Tuning a minibinder against a Sistotremastrum DRBM domain

An aspartate sits on an exposed strand of the target, a DRBM domain-containing protein from Sistotremastrum, with another in the loop just beyond. Beside this acidic patch lie leucines, a tyrosine and a second, glycine-containing loop. An 86-residue minibinder covers the site with two helices.

Target sequence: MPGQTEWQRFQALIRAHQFQTDDYLNKLNELAQQNHINLTWNDTSDGPSHDKLWQSYPTVGGEALGKFLQAAANRQAARGLSAREVYSQIRGL

Starting binder: MSSSEEEREFEFSQRFIRLARRMLKVLEEISSEEQRIETFKAILRLLRNMIKKFPKSVADEVIKEIKDFVRDDPILSEELEKFLKQ

Folding the sequences together gives this model.
Amino acid sequence: MPGQTEWQRFQALIRAHQFQTDDYLNKLNELAQQNHINLTWNDTSDGPSHDKLWQSYPTVGGEALGKFLQAAANRQAARGLSAREVYSQIRGL
Amino acid sequence: MSSSEEEREFEFSQRFIRLARRMLKVLEEISSEEQRIETFKAILRLLRNMIKKFPKSVADEVIKEIKDFVRDDPILSEELEKFLKQ
């Protein structure tokens, strides 16, 4: 639709696609790729290697979406929690 | 509490303080004031959920860090006061 941002387009796609598994990170990445949405994950960490704390949030079409920031003990877990937050909020769960 | 346990508690609290600072630093990447306020609220909710699992001393230190971060920002200071009343 004219005038929509990539984030607005991605929200509409998420509303239209009920995920059948709880693999939200892989499912969002797949949905974005299939629809030519530029989805990236901003990861940072702190702490010693055996005790790192990670945080992650998405950027869609250049729009940093810090409201989906999540934290976990490893990178993939932080991304997974952030992806779950995106899916849950957009679908009203 | 043993001296070894006190050292672990101190290291643990410092780790969460550093995490809180890193979360707040995300706000520097947000150009929209509306998005910045929404991101700040999300950070507060995330920190509250994490702090529930930890000693009050850690919670107080994290809250102090947030207060210091927003000291000169009246909009975010108001949001913090609203949040703390919940």

Nothing here is measured in the lab: structures and outcomes alike come from computation.

At the start, the binder's first helix pairs R15 with target D51, and R18 and R22 with target D46, while L19, M23 and V26 rest on target L53, L69 and Y57, respectively. The second helix follows the target from E63 to Q70. Each trial mutates the best binder so far, which we call the reference.

Trial 1. We begin with Q to D at position 35, in the second helix, where the glutamine hydrogen-bonds to target E63. With this mutation, the predicted verdict for binding is impairment. The aspartate puts a negative charge near E63, probably turning an attraction into a repulsion. The starting design remains the reference.

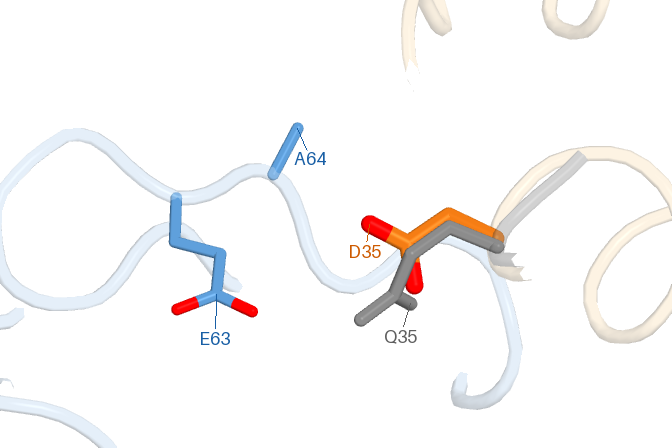
Q to D at binder position 35 near target E63 and A64, with the old side chain gray, the new one orange and target residues blue. Here and below, any dashes link polar atoms that lie close in one sampled model; the text counts only contacts that most of the models share.

Trial 2. E to M at position 29 comes with I to W at position 43. The glutamate only grazes target Y57 and A64, while the isoleucine rests on target L69. The variant's predicted affinity is far lower than the reference's. No reliable pose emerges, so crowding by the tryptophan is only a guess, and we keep neither mutation.

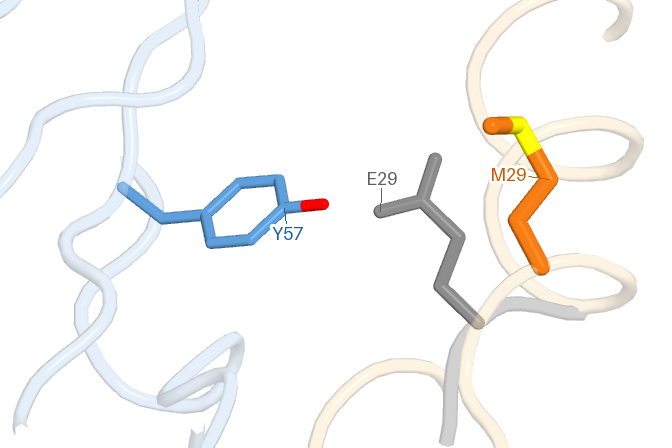
E to M at position 29, with target Y57.

Trial 3. I to V at position 30 shortens a residue in the loop between the helices, where it lies against target A64. Under this mutation, computed affinity goes up. Valine keeps that contact, and binder V26 now reaches target L69. Removing a methylene may let the neighbouring helix settle closer. This becomes the reference.

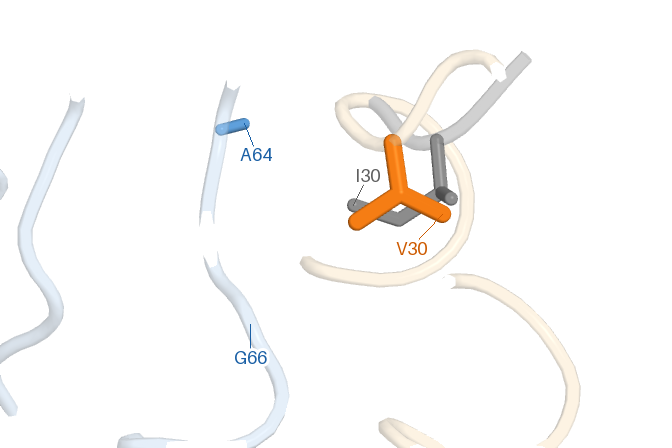
I to V at position 30, with target A64 and G66.

Trial 4. Next are R to Y at position 22 and T to N at position 39. In the current reference, the arginine's backbone hydrogen-bonds to target Q55; the threonine sits on target G66 and bonds to the backbone of K67. If both are introduced, binding is expected to suffer badly. The model cannot place the binder with confidence. Each helix is altered at a close contact, so either mutation could be responsible, and both are dropped.

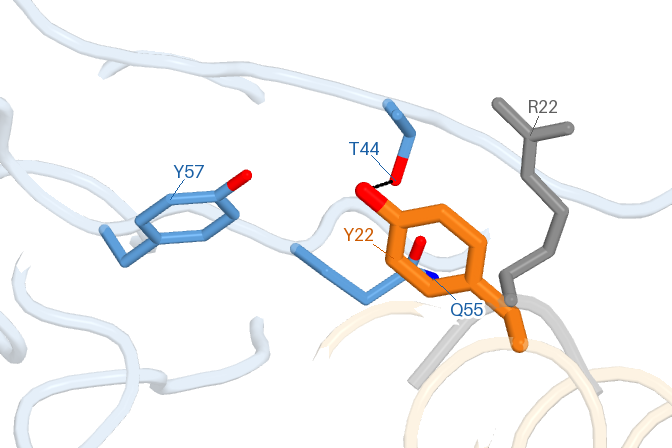
R to Y at position 22, with target T44, Q55 and Y57.

Trial 5. R to K at position 22 revisits the residue bonded to target Q55, alongside L to M at position 46, where the leucine covers target L69 and Q70. Modelled affinity is much lower than the reference's. Yet lysine keeps the backbone bond and touches target D46, and methionine meets the same partners as leucine. The contacts do not explain the loss, and the reference stands.

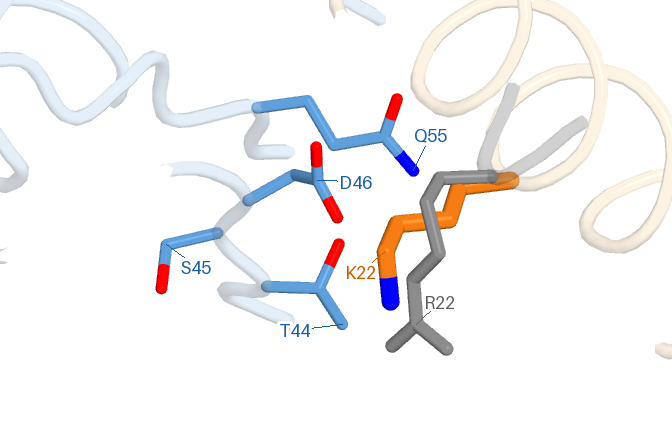
R to K at position 22, with target T44, S45, D46 and Q55.

Trial 6. E to L at position 29 is tried alone, replacing the glutamate at the fringe of target Y57 and A64. Predicted affinity goes down. Leucine makes no more contact than glutamate did, while binder V26 loses target L69 and binder V30 loses target A64. It seems to disturb its neighbours' packing without adding any, and is discarded.

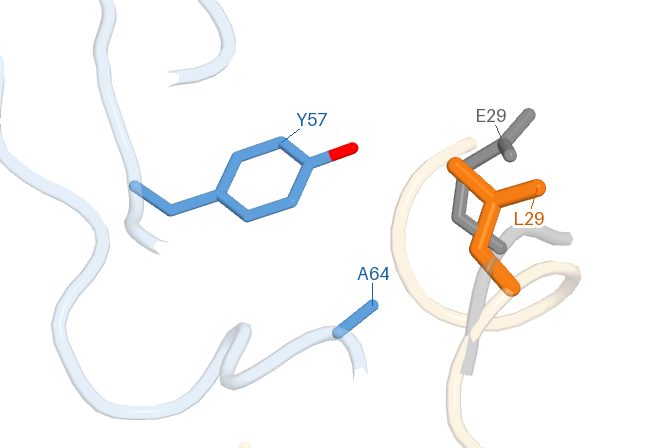
E to L at position 29, with target Y57 and A64.

Trial 7. R to Q at position 22 is paired with A to T at position 42. The arginine has its backbone bond to target Q55, and the alanine touches target K67. The computed verdict for binding is improvement. Glutamine keeps that bond and adds one to the backbone of target S45. Threonine bonds to the K67 backbone and reaches target L69, while binder Q35 settles against target L65 and K67. Neutral polar groups plausibly suit this exposed backbone, though we cannot divide the credit. Both enter the reference.

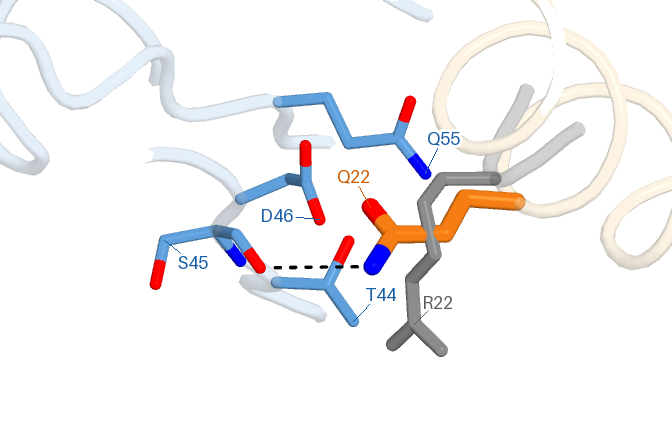
R to Q at position 22, with target T44, S45, D46 and Q55.

Trial 8. Now we make R to Q at position 15 and E to Q at position 38. The arginine lies against target D51, with a salt bridge to its side chain and a hydrogen bond to its backbone; the glutamate leans on target K67. The variant's predicted affinity is far below the reference's. Q15 bonds to the backbone of target D46 and D51 and touches G47 and L53, and Q38 stays on K67. The lost salt bridge is the likeliest cost, although both mutations remove a charge that complements the target. Neither is kept.

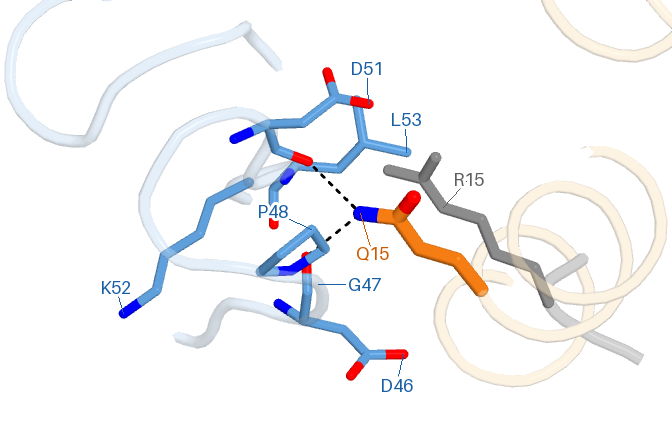
R to Q at position 15, with target D46, G47, P48, D51, K52 and L53.

Trial 9. R to Q at position 18 accompanies Q to W at position 35. The arginine forms a salt bridge with target D46; the glutamine lies along target L65 and K67, bonding to the backbone of G66 and K67. Under this pair, computed affinity falls steeply. There is no trustworthy pose to inspect. Either the missing charge or the bulky ring could be the cause, and the reference is unchanged.

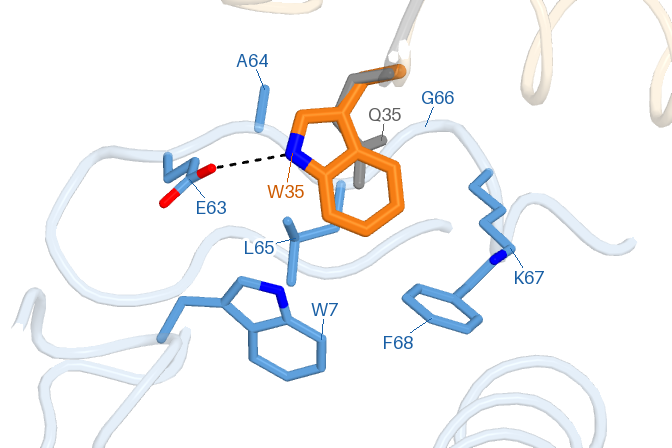
Q to W at position 35, with target W7 and the stretch from E63 to F68.

Trial 10. The mutations are I to V at position 17, which has no lasting target contact, and L to I at position 19, which rests on target L53. With both in place, binding is predicted to improve. I19 touches target D46 as well as L53, binder R15 gains a salt bridge to D46, and binder Q22 packs against target T44 and Q55. The branched isoleucine may seat the helix better, but an indirect effect of V17 is possible. Both are carried forward.

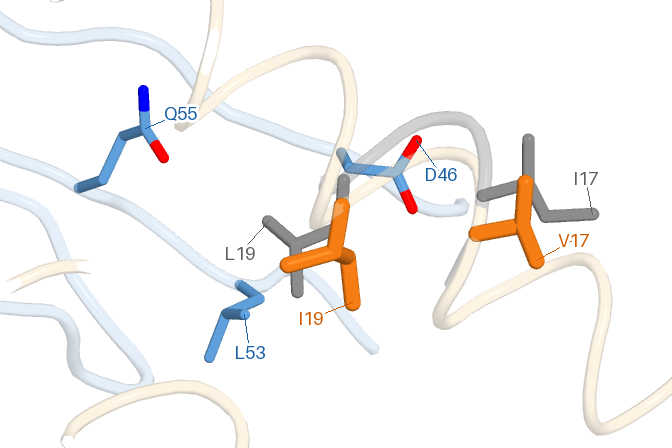
L to I at position 19 and I to V at position 17, with target D46, L53 and Q55.

Trial 11. Q to S at position 35 is combined with T to R at position 42. Both old residues bond to the backbone of the target loop around K67 and pack against it. Modelled affinity is far lower than the reference's. Arginine keeps the K67 backbone bond and finds a salt bridge with target E85, but serine merely brushes target A64. Binder Q22 also loses its hold on target T44 and Q55, although M23 now touches Q55. The new salt bridge apparently cannot offset the losses, so we drop the pair.

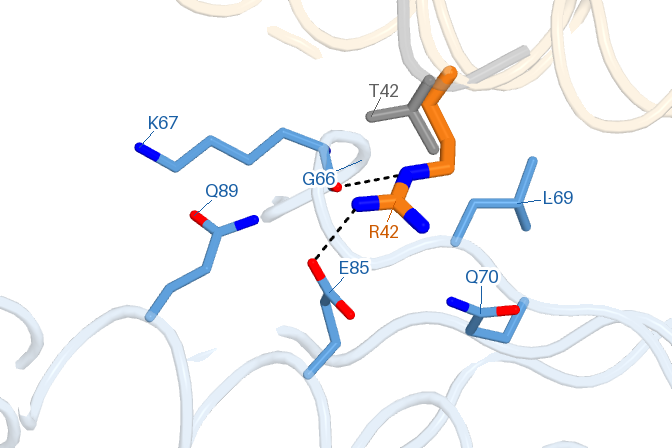
T to R at position 42, with target G66, K67, L69, Q70, E85 and Q89.

Trial 12. We try E to P at position 29, on the margin of target Y57 and A64, with F to L at position 40, which has no stable target contact. Predicted affinity holds about steady. Proline packs on A64, while binder Q35 trades its bonds to the target's loop backbone for one to E63. Gains and losses may cancel, and the reference stays.

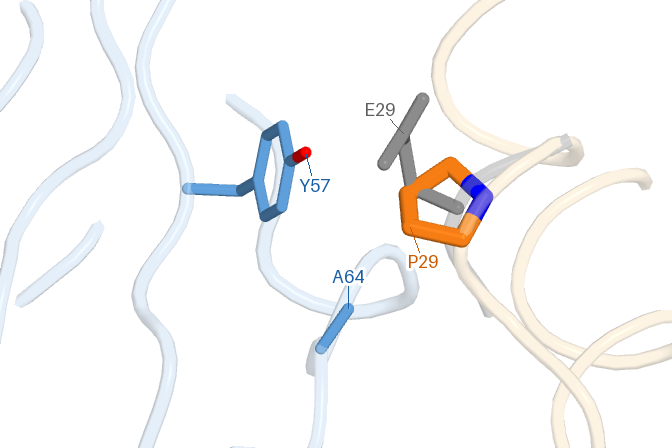
E to P at position 29, with target Y57 and A64.

Trial 13. V to I at position 26 enlarges a residue lying on target Y57 and L69, and E to F at position 29 puts a ring at the rim. The computed verdict is essentially no change. Isoleucine keeps the same partners, and phenylalanine hardly reaches the target. Binder Q22 and M23 gain contacts with target Q55, but Q22 loses target T44 and S45, and I19 loses target L53. The added bulk seems only to redistribute contacts, and is not retained.

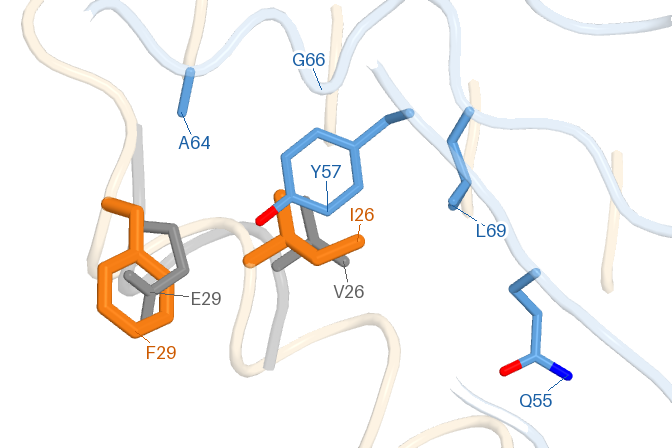
V to I at position 26 and E to F at position 29, with target Q55, Y57, A64, G66 and L69.

Trial 14. S to K at position 31 changes a loop residue with no persistent target contact. The variant's predicted affinity is about that of the reference. Lysine finds no partner either, which probably explains the indifference. We keep serine.

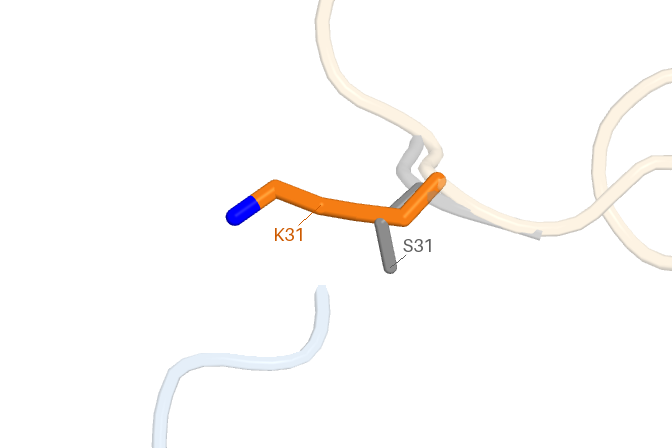
S to K at position 31, with no target residue close enough to draw.

Trial 15. E to V at position 29, at the rim, joins Q to R at position 35, where glutamine follows the target loop from L65 to K67. Computed affinity goes down. Valine touches target A64, arginine pairs with target E63, and binder E38 pairs with target K67. However, the glutamine's backbone bonds are gone, as is the salt bridge from binder R15 to target D46. Matching the charge of E63 is apparently not enough, and the pair is set aside.

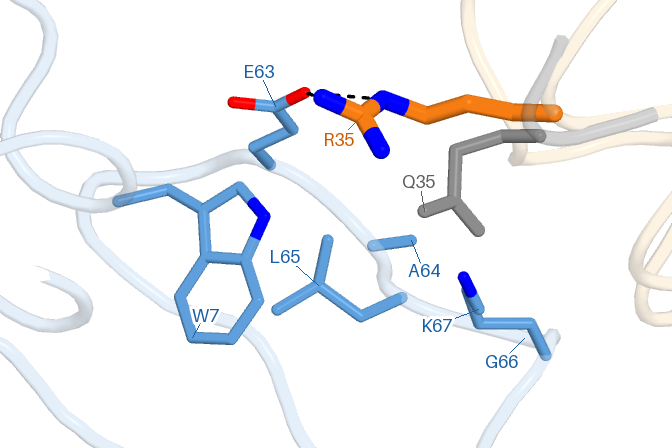
Q to R at position 35, with target W7 and the stretch from E63 to K67.

Trial 16. Q to D at position 35 again replaces the loop-binding glutamine, now with L to N at position 46, where leucine covers target L69 and Q70. The predicted verdict is impairment. Aspartate once more sits near the like charge of target E63, and asparagine swaps packing for a bond to the L69 backbone. Binder R15 loses its bridge to target D46, and V30 leaves target A64. Given trial 1, the aspartate could suffice to explain this. The reference stands.

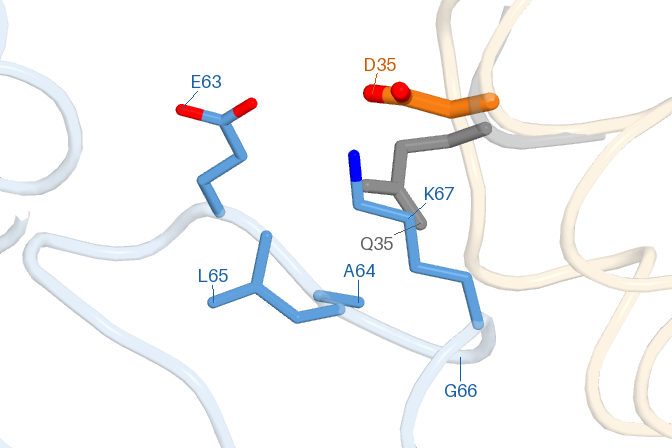
Q to D at position 35, with the target stretch from E63 to K67.

Trial 17. I to K at position 19 comes with I to R at position 43. The first isoleucine packs against target D46 and L53; the second now only skims target L69. Modelled affinity is far lower than the reference's. No dependable pose is found. Charges beside the target's leucines may be costly, or may upset the binder's own fold. Neither is adopted.

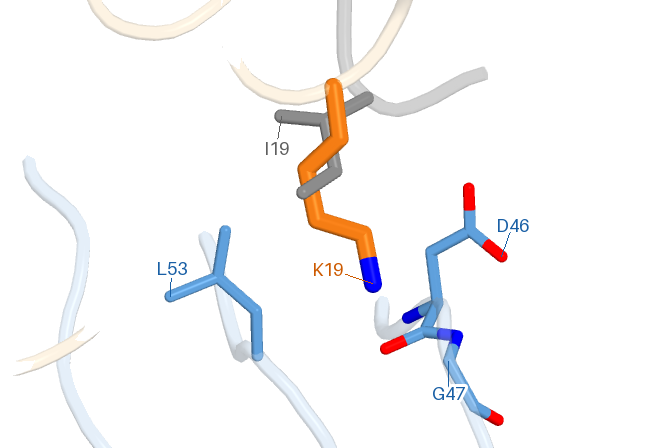
I to K at position 19, with target D46, G47 and L53.

Trial 18. E to M at position 29, beside target Y57 and A64, is paired with L to Q at position 46, over target L69 and Q70. Under these mutations, predicted affinity declines. Methionine stays peripheral, and glutamine exchanges packing for a hydrogen bond to Q70. Binder Q22 gains a bond to target T44, but R15 loses its D46 salt bridge and D51 backbone bond, and I19 leaves D46. Polar bonding may be a poor substitute for the leucine's fit, though its effect is not isolated. Both are discarded.

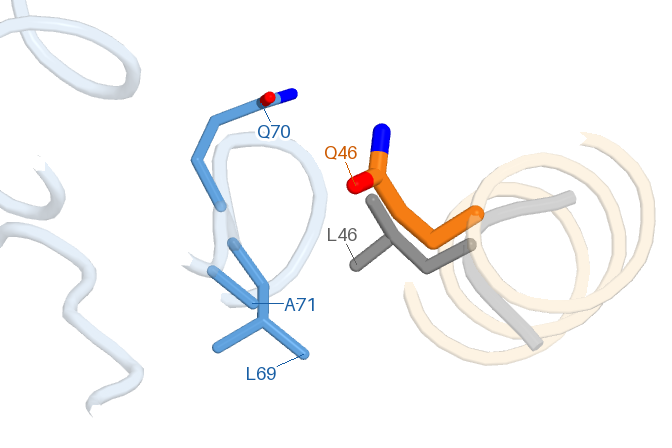
L to Q at position 46, with target L69, Q70 and A71.

The best design is the reference from trial 10, carrying V17, I19, Q22, V30 and T42. Its interface is confidently modelled, and it is predicted to bind far better than the start.

Final binder: MSSSEEEREFEFSQRFVRIARQMLKVLEEVSSEEQRIETFKTILRLLRNMIKKFPKSVADEVIKEIKDFVRDDPILSEELEKFLKQ

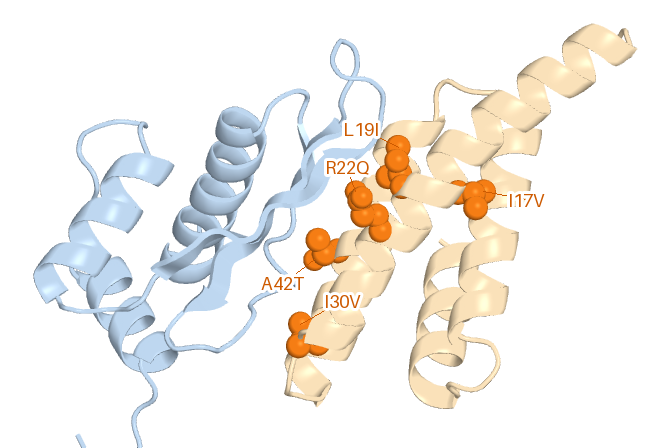
The final complex, with the target pale blue, the binder pale orange and the side chains that differ from the start as orange spheres.

What does this target want? The predictions favor arginines at binder positions 15 and 18, facing the acidic patch of target D46 and D51. They favor nonpolar side chains over the hydrophobic surface: binder I19 and M50 on target L53, M23, V26 and L46 around target L69, V26 also on Y57, and a compact V30 on A64. For the target's exposed backbone they favor neutral hydrogen-bonding residues, with binder Q22 at S45, and Q35, T39 and T42 along the G66 and K67 loop, where E38 also rests.

They argue against an acid at binder position 35 and leucine at 29, each tested alone. More tentatively, since the mutations came in pairs, they disfavor neutralizing R15 or R18, placing charges at 19 or 43, putting large rings at 22, 35 or 43, and replacing L46. A new salt bridge or a greasier rim is no guarantee of stronger predicted binding, especially when existing contacts loosen to accommodate it.